Target, a DUF4442 domain-containing protein from Pseudomonadota: MSQMMQMYQQVGPAQFSAMIGQFAPYFASIAPQFVELRPGYAEVTFPKRREVLNHIGTVHAIALCNAAELAAGTMTDASIPAGHRWIPRGMTVEYLAKATGDVRAVADGSQIDWQATGNLVVPVVAYVDDKPVFRAEITMYVSQA

Starting minibinder: MKELVEIMGKMLHRYFPIPSEDEYRRMAEEIADSKDPEKAYRRVAKKLKAMGGDFAYDARDILKVFLEVVIKKNQ

Here is the predicted structure of the unmutated complex.
């Protein structure tokens, strides 16, 4: 079990979210709150607020990318075998609709072979009121450390 | 709580290499084992402030969140 997953289990979602924001301050910029973190799954929310809006008043594309990387990264860390390491190599994104409310980003790793090394493609979908507004595929390079 | 103290030492040192993993673990332990965790946190925070450096304040802020966990578990 990764140290990140152990911390989540010991402190719970609210304190884990606060700790992650202090360890990685750029993630704090969207005020993320974990709903769930487990092997093969991560769910993160962040509020619609002025600090994450673009100039036309919807949630900024980069804020969506921030949440996607946070969800995918923490899920990958929780899911890969002990002694393996990961690094993000790339991200492709699709903007499906205007994000006009609070955002829920879901990384679903149920179809990923976490025992594999090399490039793993991690999918994330972000929702507003259960409507998909954003989709990402994040390439994680997993190697045996 | 013992497991969380170990995790705090490892995670703090992973991101903030000074002072050391063992020093971070002892700081967390001092807070967790104290009869007055808030007072223990203030001592630890003062020690970190005296060290200076860009990361000492970040480590202090993380240990503040850890203090909240300790207080909650003691209730």
């Amino acid at each position: 079990m990764s140290q990140m997953m152990q911390m989540y289990q010991q402190v719970g979602p609210a304190q884990f979210s606060a700790m992650i924001g202090q360890f990685a301050p750029y993630f704090a910029s969207i005020a993320p709150q974990f709903v769930e973190l487990r092997p093969g799954y991560a769910e993160v929310t962040f509020p619609k607020r002025r600090e994450v809006l673009n100039h036309i008043g919807t949630v900024h594309a980069i804020a969506l990318c921030n949440a996607a990387e946070l969800a995918a990264g923490t899920m990958t860390d929780a899911s890969i075998p002990a002694g393996h390491r990961w690094i993000p190599r790339g991200m492709t994104v699709e903007y499906l609709a205007k994000a006009t409310g609070d955002v829920r980003a879901v990384a679903d790793g149920s179809q990923i072979d976490w025992q594999a090394t090399g490039n793993l493609v991690v999918p994330v979908v972000a929702y507003v009121d259960d409507k998909p507004v954003f989709r990402a595929e994040i390439t994680m390079y997993v190697s045996q450390a | 709580m013992k497991e969380l103290v170990e995790i705090m030492g490892k995670m703090l040192h992973r991101y903030f290499p000074i002072p050391s993993e063992d020093e971070y673990r002892r700081m967390a332990e001092e807070i967790a084992d104290s009869k007055d965790p808030e007072k223990a946190y203030r001592r630890v925070a003062k020690k970190l402030k005296a060290m200076g450096g860009d990361f000492a304040y970040d480590a202090r802020d993380i240990l503040k969140v850890f203090l909240e966990v300790v207080i909650k578990k003691n209730q």

All structures and effects on binding reported here were computed, and none was measured in an experiment.

## Step 1: Leu4Tyr

In the Leu4Tyr variant, predicted recognition of the target was poorer than in the starting design, which remained the parent. The mutation put a larger, aromatic side chain in helix 1 of the binder. Neither design could be placed reliably on the target, so no contact explained the loss.

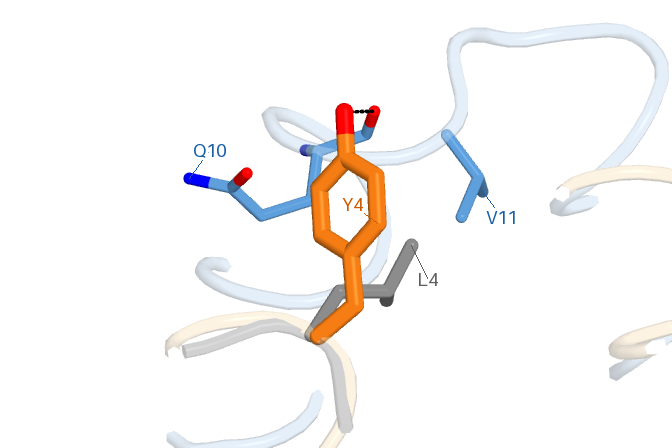
Binder mutation Leu4Tyr, with the old side chain in gray, the new one in orange, and target Gln10 and Val11 in blue. In every panel, a dashed line is a polar contact in that particular model; the description keeps to bonds found in a majority of the models.

## Step 2: Ile7His/Asp61Pro

With Ile7His/Asp61Pro, recognition was predicted to deteriorate, and the pair was dropped. Histidine added polarity to binder helix 1, while proline may have disturbed helix 4. The binding mode remained uncertain, and the two effects could not be separated.

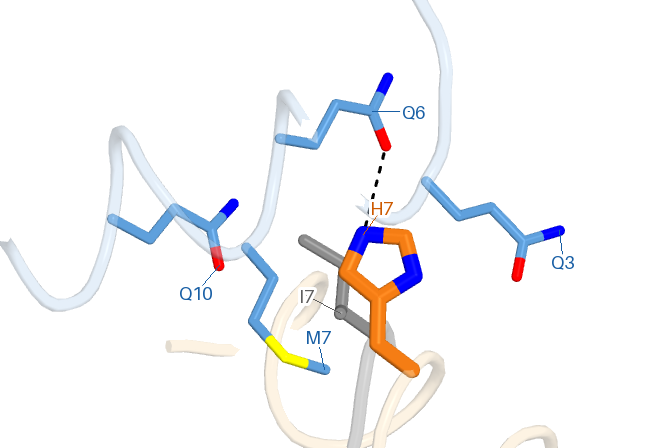
Ile7His with target Gln3, Gln6, Met7 and Gln10.

## Step 3: Leu12Pro

Leu12Pro pushed predicted binding downward and was not kept. No dependable model of the interface was available, but proline lacks the backbone amide hydrogen that a helix uses for hydrogen bonding and may have destabilized binder helix 1.

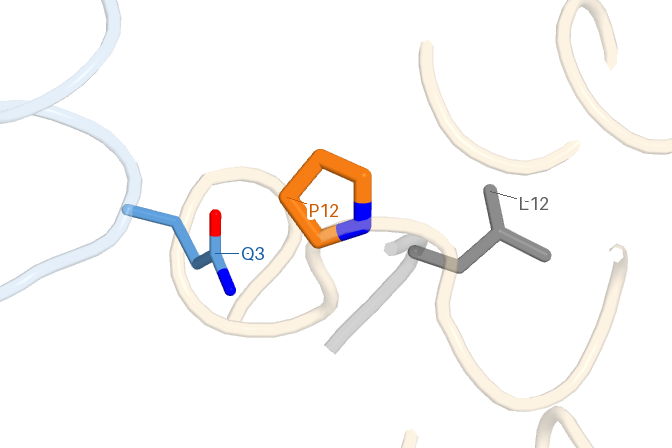
Leu12Pro with target Gln3, the old binder overlaid on the new pose.

## Step 4: Ile62Phe

For this binder, Ile62Phe was computed to be roughly binding-neutral, and the parent was retained. An aromatic ring replaced a branched aliphatic side chain in helix 4. With the binder's placement still unresolved, the result said little about how well the ring fitted.

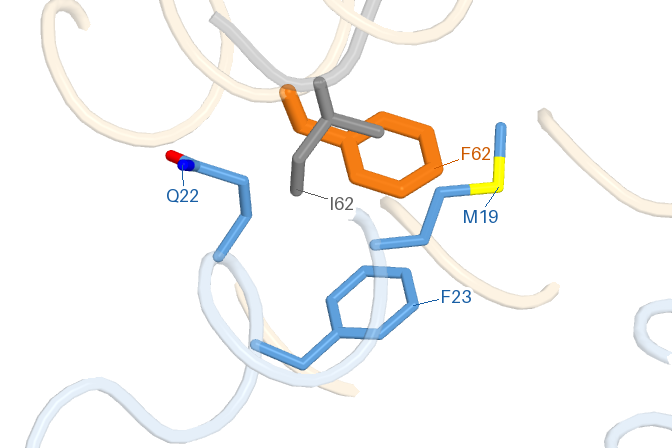
Ile62Phe with target Met19, Gln22 and Phe23.

## Step 5: Phe16Ile/Ile62Leu

In the Phe16Ile/Ile62Leu variant, modelled recognition was poorer than in the parent, and neither mutation was kept. The pair removed an aromatic ring from a binder loop and shifted a side-chain branch point in helix 4. Without a reliable complex, the loss could not be traced to any contact.

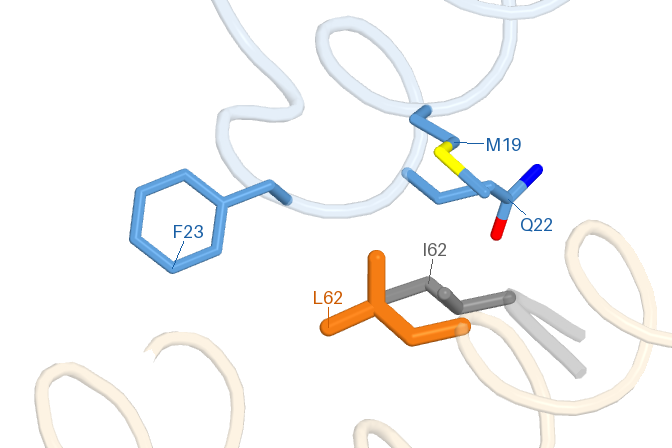
Ile62Leu with target Met19, Gln22 and Phe23.

## Step 6: Met11Phe/Phe66Tyr

With Met11Phe/Phe66Tyr, recognition was expected to continue essentially unaltered, so the starting design stayed as the parent. Binder helix 1 gained a rigid ring in place of a flexible chain, and helix 4 gained a hydroxyl group. How the binder sat on the target remained unclear.

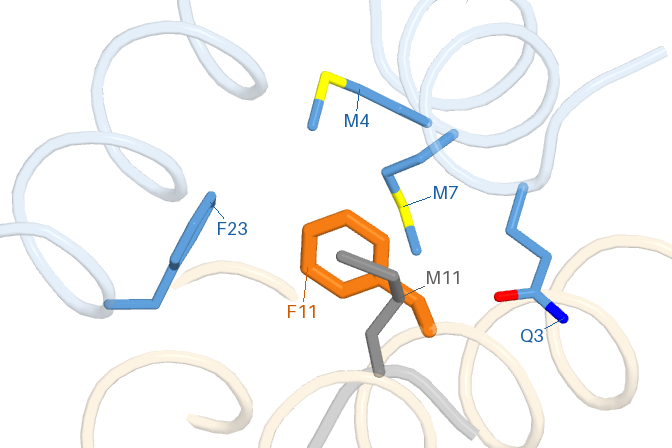
Met11Phe with target Gln3, Met4, Met7 and Phe23.

## Step 7: Asp61Asn

Asp61Asn pushed predicted binding upward and was carried forward. Unlike its parent, the variant had a well-defined placement, in which Asn61 of binder helix 4 lay against target Gln22 and hydrogen-bonded to it. Asparagine is close to aspartate in size but is uncharged and can both donate and accept hydrogen bonds. It probably paired with the glutamine at a lower cost in shedding water.

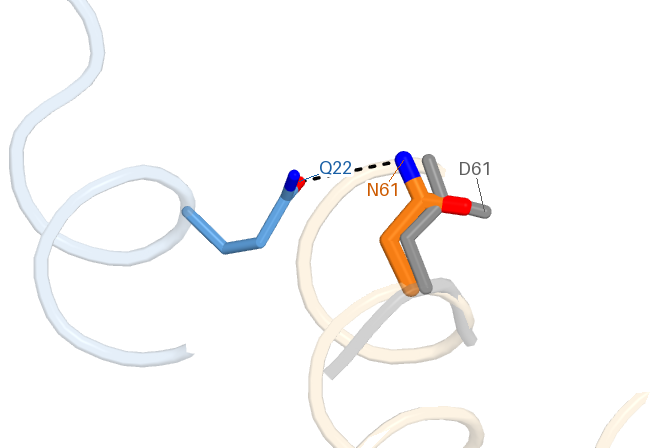
Asp61Asn with target Gln22.

## Step 8: Val65Ile

For this binder, Val65Ile greatly helped predicted binding, and the variant became the parent. Both valine and isoleucine at this helix 4 position rested against Gln15, Ala18 and Met19 on a target helix. Since the partners were unchanged, the extra carbon of isoleucine presumably filled the space over the small alanine more completely and buried more nonpolar surface.

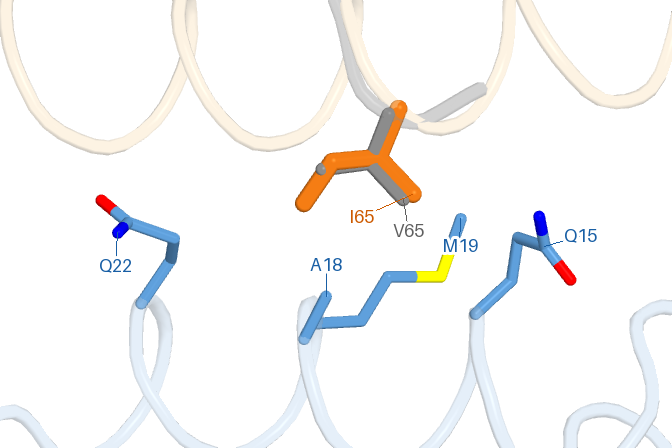
Val65Ile with target Gln15, Ala18, Met19 and Gln22.

## Step 9: Leu4Phe/Met11Phe

In the Leu4Phe/Met11Phe variant, computed recognition was poorer than in the parent, and both helix 1 mutations were discarded. Binder Phe4 met target Gln10 and Val11 as leucine had. Phe11 retained methionine's contacts with target Met4, Met7 and Phe23 but lost Gln3.

Nearby, binder Glu3 lost its hydrogen bond to target Gln10, and binder Met8 and Leu12 parted from target Met19 and Phe23, respectively. Although other contacts formed, the rigid rings may have seated the helix less favorably.

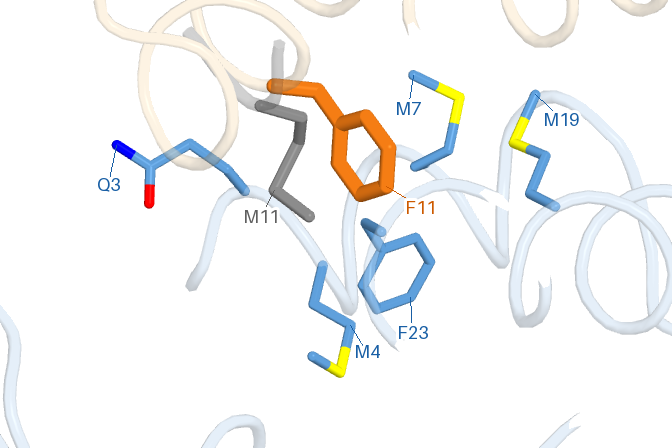
Met11Phe with target Gln3, Met4, Met7, Met19 and Phe23.

## Step 10: Ile62Val/Lys73Arg

With Ile62Val/Lys73Arg, recognition was predicted to improve, and both helix 4 mutations were adopted. The smaller Val62 preserved isoleucine's packing against target Gln22 and Phe23. Binder Lys73 had only grazed target Gln10, whereas Arg73 hydrogen-bonded to its side chain and backbone. Arginine's broad, donor-rich guanidinium group offered a plausible reason for the gain, although neither mutation was tested alone.

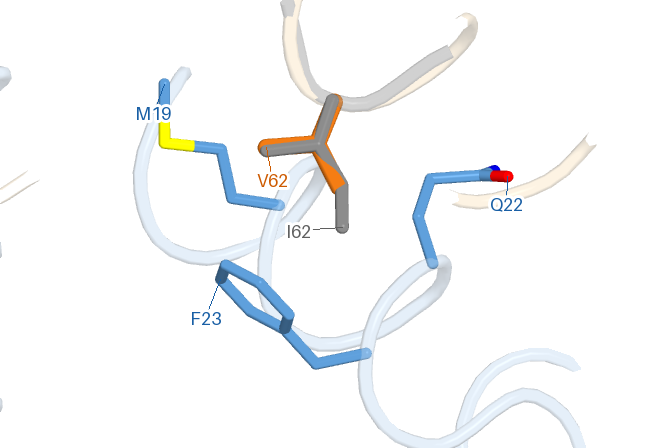
Ile62Val with target Met19, Gln22 and Phe23.

## Step 11: Met11Phe/Phe16Ile

Met11Phe/Phe16Ile pushed modelled binding sharply downward and was rejected. In binder helix 1, Phe11 kept contact with target Met7 and Phe23 and reached Met19, but gave up Gln3 and Met4. In the following loop, Ile16 still touched target Phe23, as Phe16 had. Reshaping both side chains around the same target ring may have spoiled the fit, but the share of each was unknown.

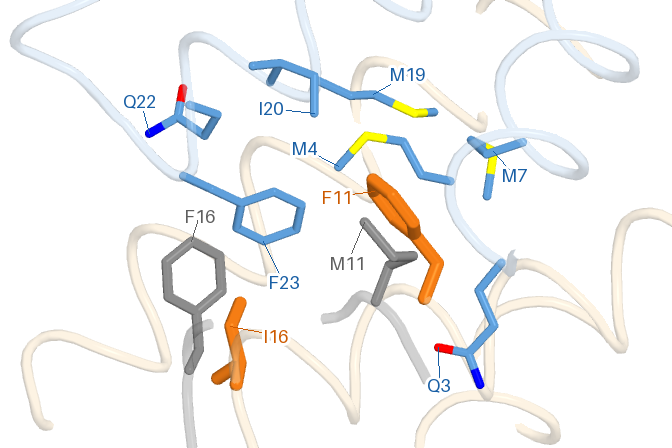
Met11Phe/Phe16Ile with target Gln3, Met4, Met7, Met19, Ile20, Gln22 and Phe23.

## Step 12: Tyr15Val

For this binder, Tyr15Val hindered predicted binding, so tyrosine stayed in helix 1. Valine maintained the contact with target Phe23, but binder Met11 separated from target Met4 and Met7, and the salt bridge between binder Arg14 and target Asp77 disappeared. The large ring may have supported these neighboring interactions better than valine, which is shorter and less favorable in a helix.

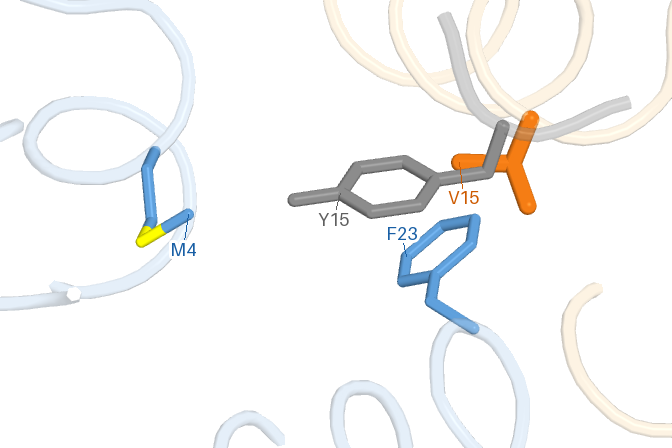
Tyr15Val with target Met4 and Phe23.

## Step 13: Asp58Arg

In the Asp58Arg variant, predicted recognition was improved over the parent, and the mutation was kept. Asp58 in binder helix 4 had made only marginal contact with target Gln22 and Pro25. Arginine lay against Pro25 and hydrogen-bonded to the backbone of target Gln22 and Phe23. Its reach and its ability to donate to carbonyl oxygens, which aspartate lacks, apparently outweighed a lost contact between binder Leu4 and target Val11.

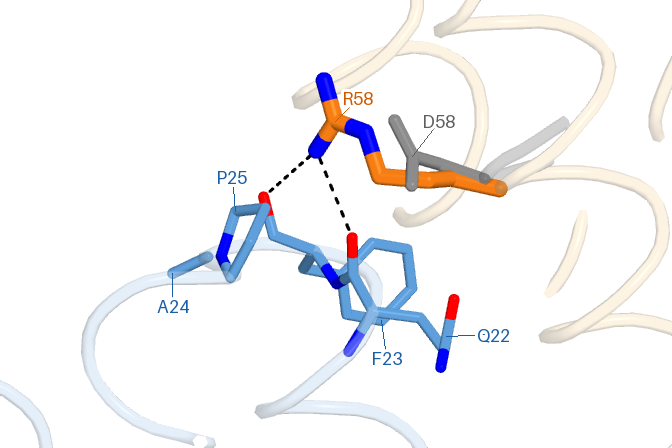
Asp58Arg with target Gln22, Phe23, Ala24 and Pro25.

## Step 14: Val62Leu

With Val62Leu, recognition was predicted to deteriorate severely, and valine was retained. Both side chains reached from binder helix 4 to target Met19, Gln22 and Phe23, so the local contacts did not explain the drop. Elsewhere, binder Met11 lost target Met4, while binder Leu4 regained target Val11. Leucine branches farther from the backbone than valine or isoleucine, and that shape may have fitted poorly in this binding mode.

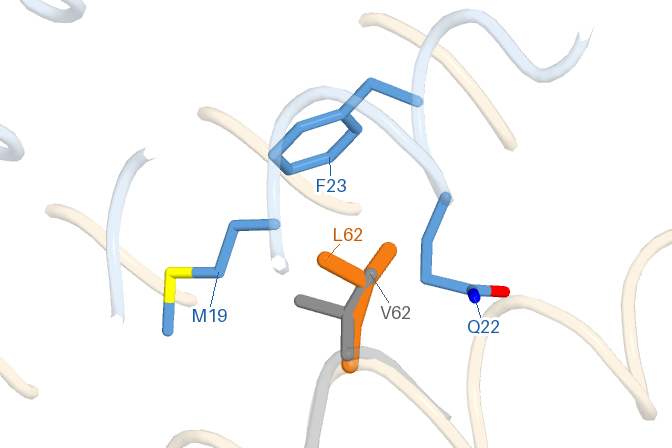
Val62Leu with target Met19, Gln22 and Phe23.

## Step 15: Arg14Lys/Phe66His

Arg14Lys/Phe66His moved computed binding in neither direction and was not adopted. In binder helix 1, the salt bridge from Arg14 to target Asp77 gave way to glancing lysine contacts with target Gln3 and Asp77. In helix 4, His66 merely brushed target Met19, like the phenylalanine before it. Binder Leu4 traded its packing against target Gln10 for a backbone hydrogen bond, and binder Ile7 and Met8 gained contacts. The salt bridge may have contributed little, or these changes may have offset its loss.

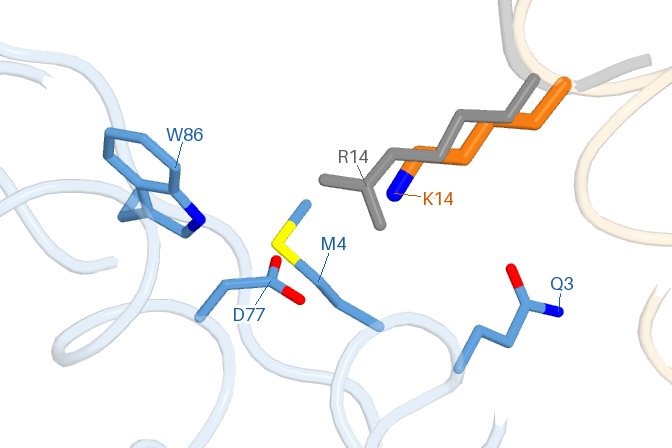
Arg14Lys with target Gln3, Met4, Asp77 and Trp86.

## Step 16: Lys10Ile

For this binder, Lys10Ile was modelled as about binding-neutral, and the parent was unchanged. Either side chain in helix 1 leaned on target Gln3, suggesting that the contact relied on carbon atoms rather than on lysine's charge. Renewed packing of binder Leu4 against target Val11 brought no evident benefit.

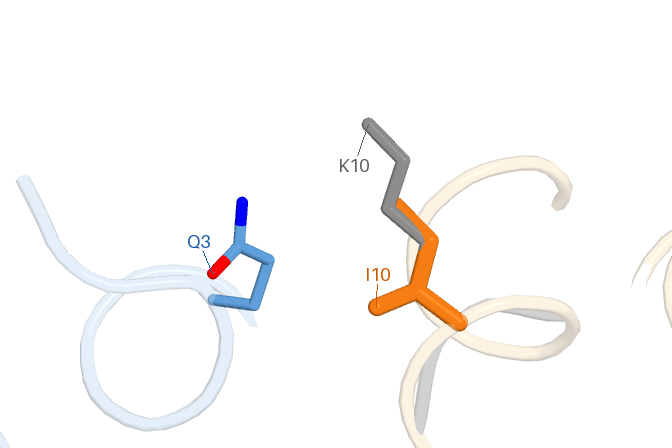
Lys10Ile with target Gln3.

## Step 17: Arg58Ile/Val69Trp

In the Arg58Ile/Val69Trp variant, predicted recognition was far poorer than in the parent, and both helix 4 mutations were dropped. Ile58 scarcely reached target Gln22 and Phe23, losing arginine's hydrogen bonds to their backbone and its contact with Pro25. Binder Trp69 kept valine's contacts with target Val11 and Gln15 and hydrogen-bonded to the backbone of Gln10, but binder Arg73 lost its own bonds to that glutamine, perhaps displaced by the bulky indole. Polar contacts thus suffered at both ends of the helix, and either mutation could have driven the decline.

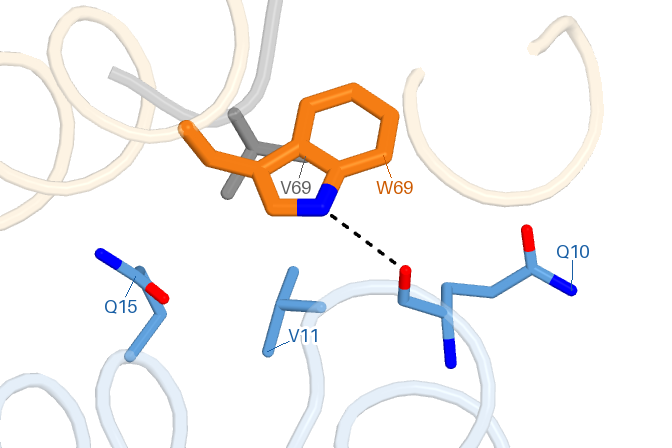
Val69Trp with target Gln10, Val11 and Gln15.

## Step 18: Tyr15Phe

With Tyr15Phe, recognition was expected to remain much the same, and the parent was kept. Phenylalanine in binder helix 1 met target Phe23 just as tyrosine had. Together with the loss seen for valine, this suggested that the ring mattered and the hydroxyl group was dispensable.

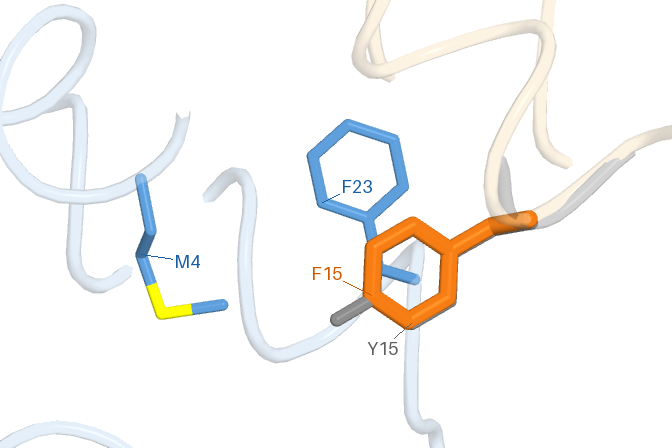
Tyr15Phe with target Met4 and Phe23.

## Highest-ranked design

The best design was the variant from step 13, which carried Asp58Arg/Asp61Asn/Ile62Val/Val65Ile/Lys73Arg, all in helix 4. Its predicted binding was far better than that of the starting design, and its interface was modelled with confidence.

Final sequence: MKELVEIMGKMLHRYFPIPSEDEYRRMAEEIADSKDPEKAYRRVAKKLKAMGGDFAYRARNVLKIFLEVVIKRNQ

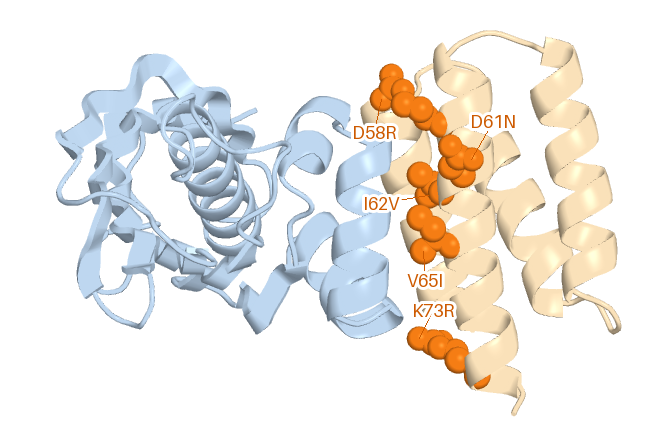
The final complex, with the target in pale blue, the binder in pale orange, and side chains that differ from the start as orange spheres.

## What the target wants from a binder

The predictions favored a closely fitted aliphatic strip on binder helix 4: Val62 against target Met19, Gln22 and Phe23, Ile65 against Gln15, Ala18 and Met19, and Val69 against Val11 and Gln15. Around it they favored hydrogen-bond donors, with Arg58 reaching the backbone of target Gln22 and Phe23 and a neutral Asn61 pairing with Gln22. Binder Arg73 engaged target Gln10, although its benefit was seen only together with Val62.

On helix 1 and the following loop, the favored design surrounded target Phe23 with a flexible Met11, an aromatic ring at position 15 and Phe16. Binder position 10 accepted lysine or isoleucine, and positions 14 and 66 tolerated a joint change.

The predictions argued against aspartate at binder positions 58 and 61, leucine at 62, and valine at 15 or 65. Helical prolines and tyrosine at position 4 also fared poorly, though without a reliable structure. Phenylalanine at 4 or 11, isoleucine at 16 or 58 and tryptophan at 69 lost ground only in paired mutations, so the evidence against each was less direct.